Interviewer: The target is the co-chaperonin GroES from an uncultured virus, with this sequence: MQAINFYLIVEKIKSAPSVVGGLELTESQNKDVRYLKGKVVSVGSEVIGICEDDIVWYDKHAGNGIDIDNKLYKVIKNTDVVIVE

The starting binder is a nanobody, numbered sequentially along its chain: DVQLQASGGGSVQAGGSLRLSCVASQNISDFRSVGWYRQVPGSQRERVALIEGDIIRYAGSVEGRFTISRDNAKNSIYLQMNNLKPEDSAVYYCRARGPGPYWGQGTQVTVSS

Where does it sit?

Designer: On a strand-and-loop patch running from target Val43 through Gly49 and Cys51 to the acidic trio Glu52, Asp53 and Asp54. All three CDRs take part, along with framework Tyr37 and Arg47. Every structure and binding effect here is a computed estimate that experiments would have to confirm.

Interviewer: We begin in the binder with arginine 57 to isoleucine and arginine 97 to valine. What happens?

Designer: Predicted binding is weaker. Arg57 in CDR2 hydrogen-bonds to the target's Gly49 backbone, rests against Cys51 and forms a salt bridge with Asp54. Arg97 in CDR3 pairs with target Glu52. Hydrocarbon side chains cannot supply those polar links, and the variant has no reliable placement.

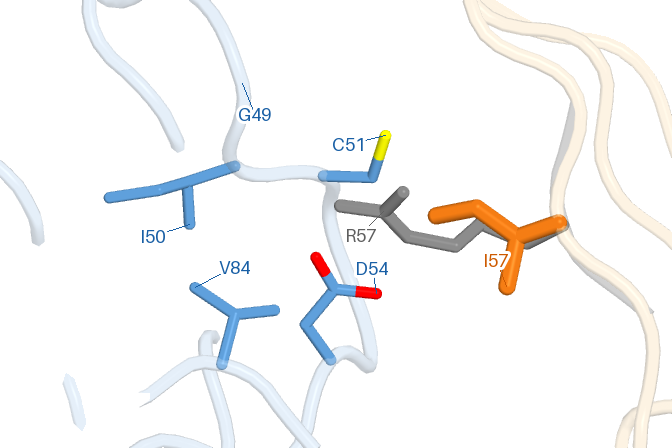
Arginine 57 to isoleucine, overlaid on the earlier pose near target Gly49, Cys51 and Asp54, with the old side chain gray, the new orange and the target blue. Dashes in these pictures mark polar contacts in a single prediction; the text goes by what most predictions agree on, which may be fewer bonds.

Interviewer: What about serine 33 to histidine with isoleucine 55 to glutamine?

Designer: The calculation disfavors them. Ser33 in CDR1 has no steady target contact, while Ile55 in CDR2 covers target Gly49 and Cys51. Polar glutamine may suit that surface poorly, or histidine may crowd it, but the pose is too uncertain to tell.

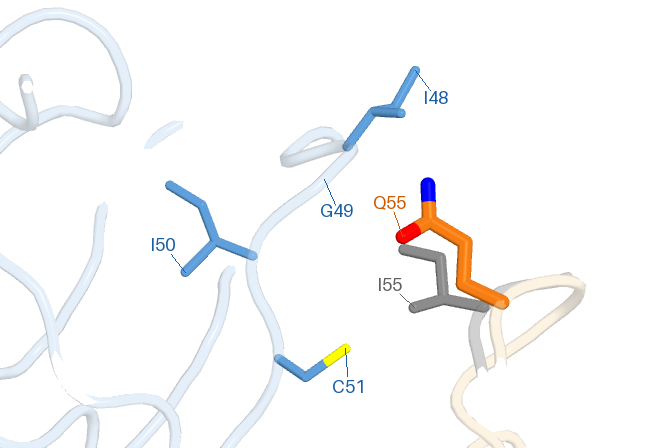
Isoleucine 55 to glutamine, overlaid near target Gly49 and Cys51.

Interviewer: And arginine 57 to leucine alone?

Designer: It is predicted to be deleterious, with no dependable pose. Leucine could still lie against target Cys51, but it offers nothing to the Gly49 backbone or Asp54, which suggests packing alone is insufficient.

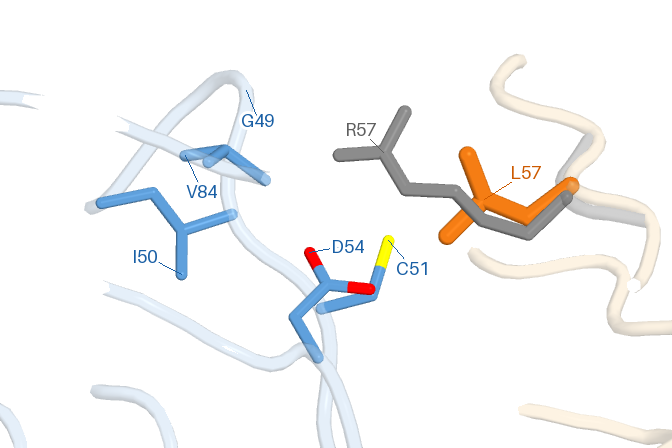
Arginine 57 to leucine, overlaid near target Gly49, Cys51 and Asp54.

Interviewer: How do arginine 32 to lysine and serine 33 to arginine fare?

Designer: They rank worse. Arg32 in CDR1 leans on target Val43 and hydrogen-bonds to the Gly44 backbone. Lysine keeps the charge with less reach, and position 33 gains considerable bulk. Either could explain why the docking becomes uncertain.

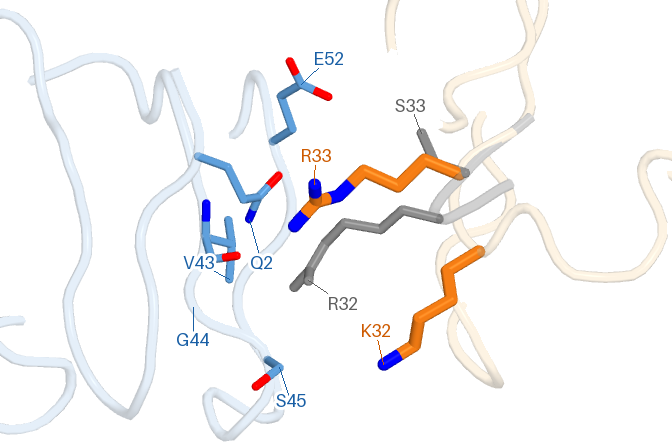
Arginine 32 to lysine and serine 33 to arginine, overlaid near target Val43, Gly44 and Glu52.

Interviewer: What does isoleucine 55 to tyrosine do?

Designer: It is predicted to be neutral. The ring keeps the contact with target Gly49 and trades Cys51 for Ile48, apparently an even exchange. The running best is still the starting design.

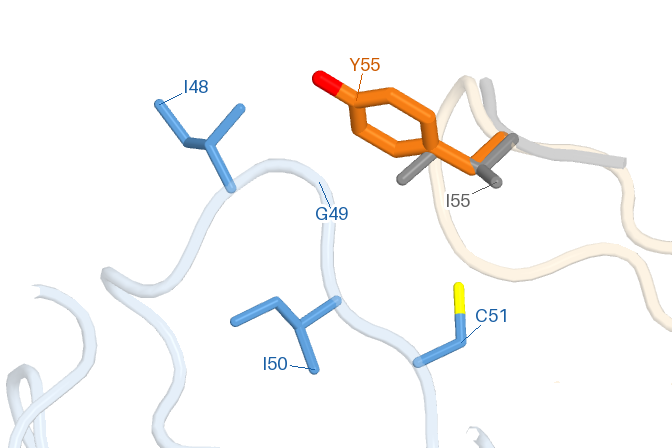
Isoleucine 55 to tyrosine, beside target Ile48, Gly49 and Cys51.

Interviewer: And arginine 32 to methionine?

Designer: That is expected to hurt, and no clear pose emerges. Methionine is long enough to cover target Val43, but it is uncharged and cannot donate the hydrogen bond to Gly44. Arginine's polar tip probably matters in this design.

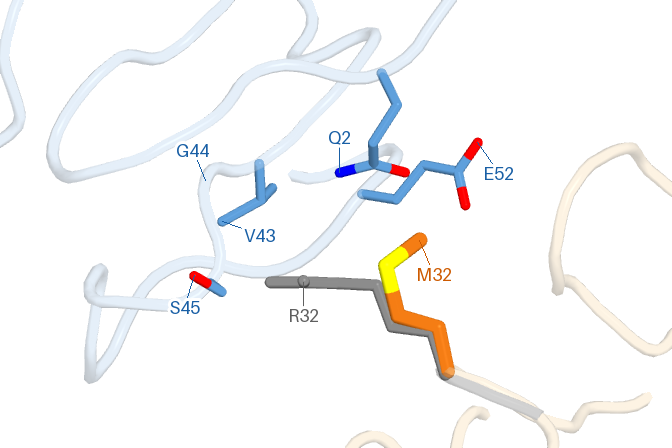
Arginine 32 to methionine, overlaid near target Val43 and Gly44.

Interviewer: Suppose we combine arginine 32 to phenylalanine, isoleucine 55 to valine and arginine 57 to lysine.

Designer: Predicted binding is weaker, and the placement doubtful. Phenylalanine cannot bond to target Gly44, valine offers less cover, and lysine may struggle to span the Gly49 backbone and Asp54. Their separate effects are unknown.

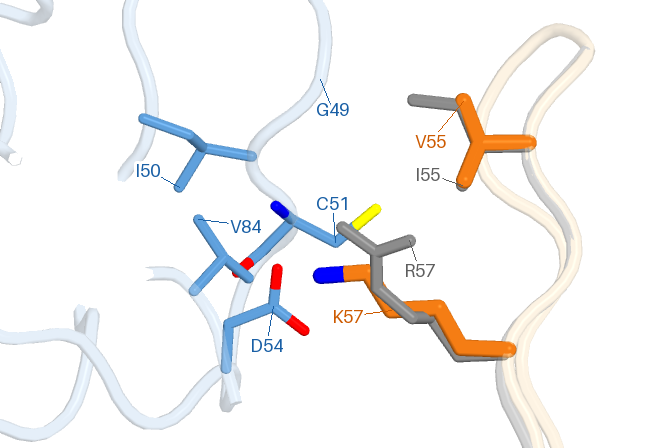
Arginine 57 to lysine and isoleucine 55 to valine, overlaid near target Gly49, Cys51 and Asp54.

Interviewer: Next come serine 33 to threonine, isoleucine 55 to tyrosine and arginine 97 to asparagine.

Designer: Together they rank about the same, so none is kept. Thr33 grazes target Glu52, and Asn97 hydrogen-bonds to it in place of the salt bridge. Tyr55 covers target Ile48 and Gly49 and bonds to the latter's backbone. The binder's own Glu52 takes over from Arg32 against target Val43, but also comes near the target's Glu52, pairing like charges. Gains and losses may cancel.

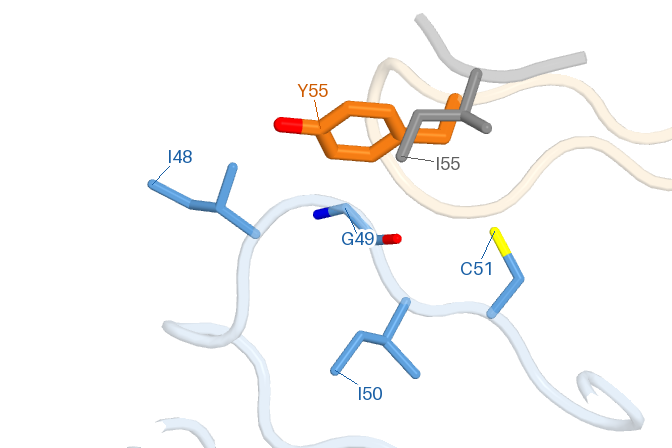
Isoleucine 55 to tyrosine, next to target Ile48 and Gly49.

Interviewer: What of leucine 50 to valine, glutamate 52 to phenylalanine and arginine 57 to tyrosine?

Designer: This step is disfavored by the calculation. All three original CDR2 residues touch target Cys51, so its surroundings are reshaped at once, and the charge facing Asp54 disappears. Without a trustworthy pose, no single replacement can be blamed.

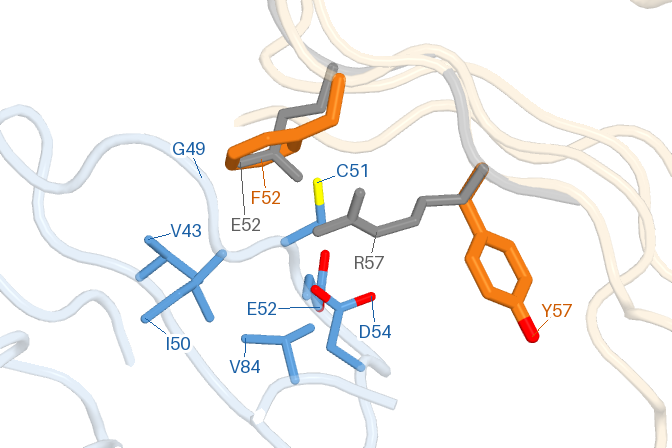
Arginine 57 to tyrosine and glutamate 52 to phenylalanine, overlaid near target Val43, Cys51 and Asp54.

Interviewer: And arginine 57 to asparagine with arginine 95 to leucine?

Designer: The pair ranks worse and finds no settled position. Arg95 in CDR3 forms a salt bridge with target Glu52, so the step removes two positive partners for the acidic patch, a plausible cause.

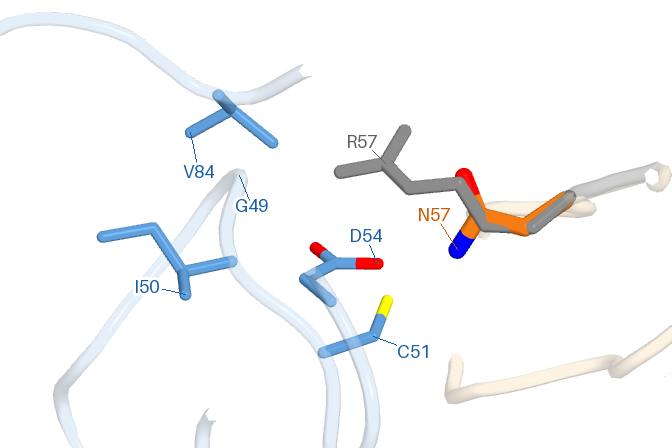
Arginine 57 to asparagine, overlaid near target Gly49, Cys51 and Asp54.

Interviewer: What if we take only arginine 57 to asparagine?

Designer: That too is expected to hurt, again with an uncertain pose. Asparagine can hydrogen-bond, but it is short and neutral. Linking target Gly49 and Asp54 seems to need arginine's length and charge.

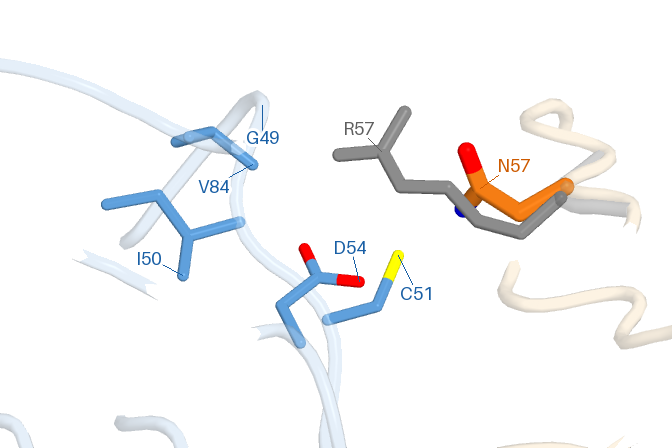
The single replacement arginine 57 to asparagine, overlaid near target Gly49 and Asp54.

Interviewer: How about arginine 32 to glutamine, leucine 50 to valine and arginine 97 to glycine?

Designer: The set is predicted to be deleterious. It removes positive charges near target Gly44 and Glu52 and shortens a side chain touching Cys51. Any of these might contribute, and the modelled arrangement is unreliable.

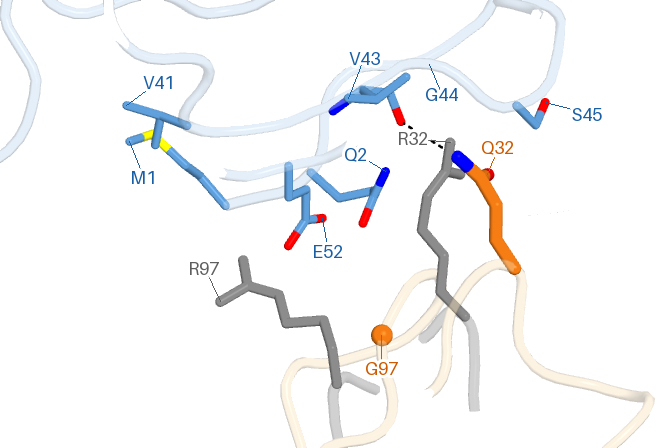
Arginine 32 to glutamine and arginine 97 to glycine, near target Val43, Gly44 and Glu52.

Interviewer: And arginine 32 to leucine with arginine 57 to serine?

Designer: Predicted binding is weaker, with no convincing pose. The arginines that bond to the target backbone at Gly44 and Gly49 are both gone. The result agrees with the single replacements at those positions.

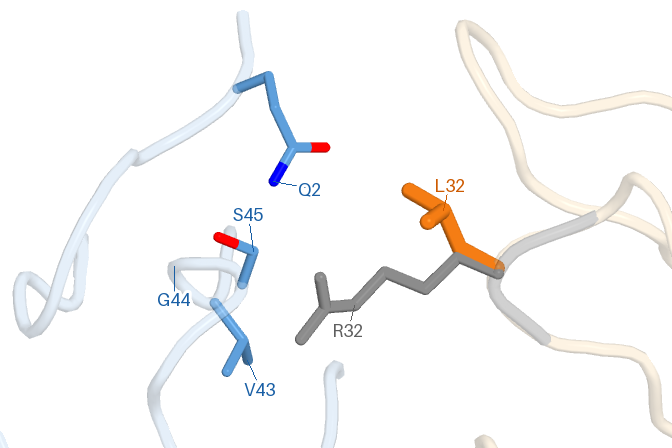
Arginine 32 to leucine, overlaid near target Val43 and Gly44.

Interviewer: What comes of glutamate 52 to arginine, arginine 97 to asparagine and proline 99 to glutamine?

Designer: The calculation favors them, and all three enter the running best. The binder's Glu52 only rested against target Cys51. Arg52 keeps that contact, covers Val43, bonds to the Gly44 backbone and forms a salt bridge with target Glu52. Binder Arg32 gives up Val43 and Gly44 and moves to Ser45.

Binder Asn97 trades its position's salt bridge for a hydrogen bond to target Glu52, and Ser33 gains one too. Gln99, where proline had no steady contact, brushes target Gln2. Reversing a charge beside an acidic patch is an appealing explanation, but this step does not isolate it.

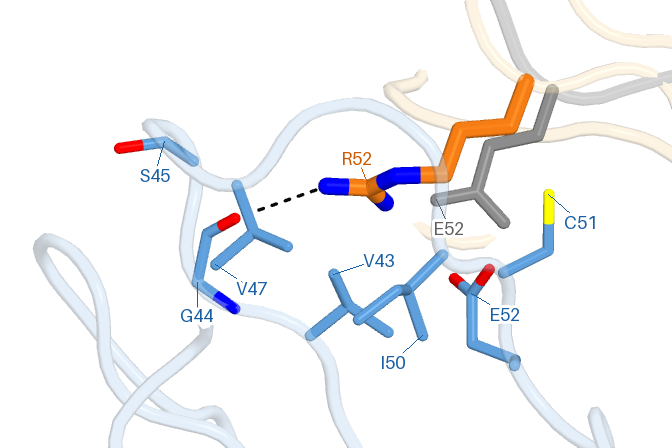
Glutamate 52 to arginine, among target Val43, Gly44, Cys51 and Glu52.

Interviewer: From there, what about leucine 50 to methionine, arginine 52 to histidine and arginine 95 to tryptophan?

Designer: They rank far worse. His52 touches only target Cys51, losing Val43, the backbone bond and the salt bridge. Met50 shifts from Cys51 to target Glu52, and Trp95 presses against that same glutamate, which Arg95 only skimmed. Asn97 gains a bond to target Gln2, but surrounding an acid with hydrophobic groups while removing positive charge is probably costly.

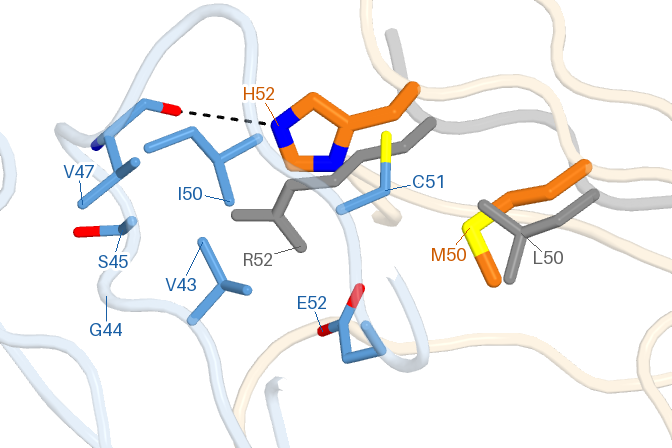
Arginine 52 to histidine and leucine 50 to methionine, near target Val43, Cys51 and Glu52.

Interviewer: And leucine 50 to threonine with arginine 52 to lysine?

Designer: Predicted binding is much weaker, and the pose becomes uncertain. Lysine retains the charge but lacks arginine's broad tip for engaging target Gly44 and Glu52 together. Threonine offers Cys51 less hydrophobic surface. Either loss may be responsible.

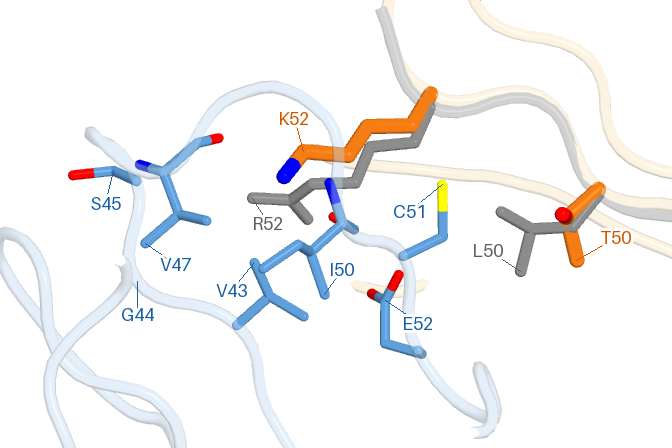
Arginine 52 to lysine and leucine 50 to threonine, overlaid near target Gly44, Cys51 and Glu52.

Interviewer: What happens with isoleucine 55 to tyrosine and glycine 98 to threonine?

Designer: They are predicted to be beneficial, and both join the running best. Tyr55 again swaps target Cys51 for Ile48 while covering Gly49. Thr98 in CDR3 just grazes target Gln2, as glycine did. Since tyrosine alone was neutral earlier, the gain could come from threonine, the new background or their combination. The contacts do not settle it.

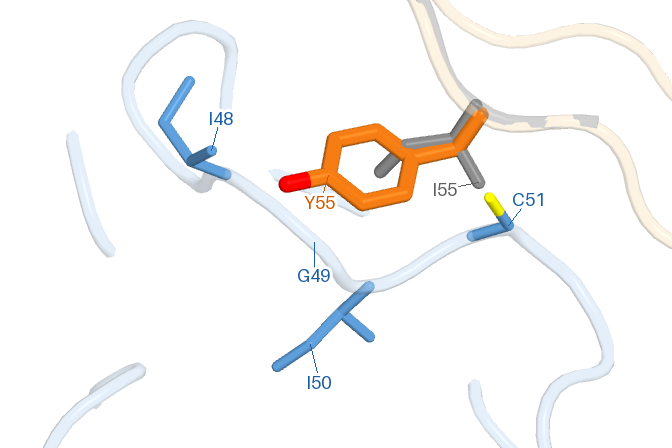
Isoleucine 55 to tyrosine, alongside target Ile48, Gly49 and Cys51.

Interviewer: And proline 101 to aspartate?

Designer: It is expected to help, and it is kept. Pro101 in CDR3 had no steady contact, and Asp101 puts a like charge near target Glu52, so the benefit looks indirect. Binder Arg95 switches its salt bridge from target Glu52 to Asp53, Asn97 moves its hydrogen bond from Glu52 to Gln2, and Arg52 adds packing against Glu52. Removing proline may let the loop settle differently.

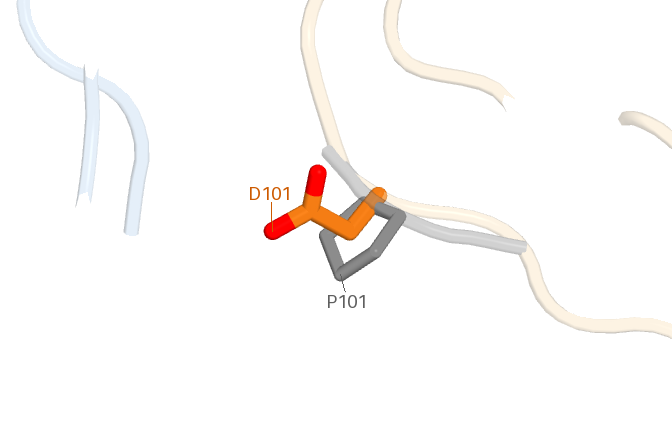
Proline 101 to aspartate, with no target residue close enough to be drawn.

Interviewer: Which design is best overall?

Designer: The one carrying Arg52, Tyr55, Asn97, Thr98, Gln99 and Asp101. It ranks far better than the start and has a confidently predicted interface. Its sequence is: DVQLQASGGGSVQAGGSLRLSCVASQNISDFRSVGWYRQVPGSQRERVALIRGDYIRYAGSVEGRFTISRDNAKNSIYLQMNNLKPEDSAVYYCRANTQGDYWGQGTQVTVSS

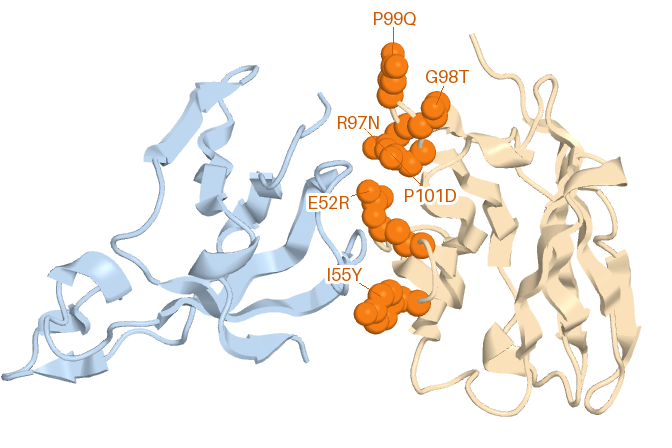
The whole final complex, with the target pale blue, the binder pale orange and the side chains that differ from the start as orange spheres.

Interviewer: So what does this target want from a binder?

Designer: The predictions favor long, positive side chains that reach both its acids and its exposed backbone. Binder Arg57 links target Gly49 to Asp54, and binder Arg52 links Val43 and Gly44 to Glu52. Arg47, Arg95 and Tyr37 engage the acidic stretch as well, though the framework pair is never varied.

Around these, the predictions favor leucine at 50 against target Cys51, and isoleucine or tyrosine at 55 over Gly49. Small polar residues serve at 33 and 97, with Ser33 bonding to target Glu52 and Asn97 to Gln2. Aspartate at 101 is favored over proline, apparently through its neighbors.

The calculations argue against short or hydrophobic substitutes for Arg57 and against replacing Arg32, at least in the starting background. They also disfavor combinations that alter Leu50 and Arg52 together, even when lysine preserves the charge.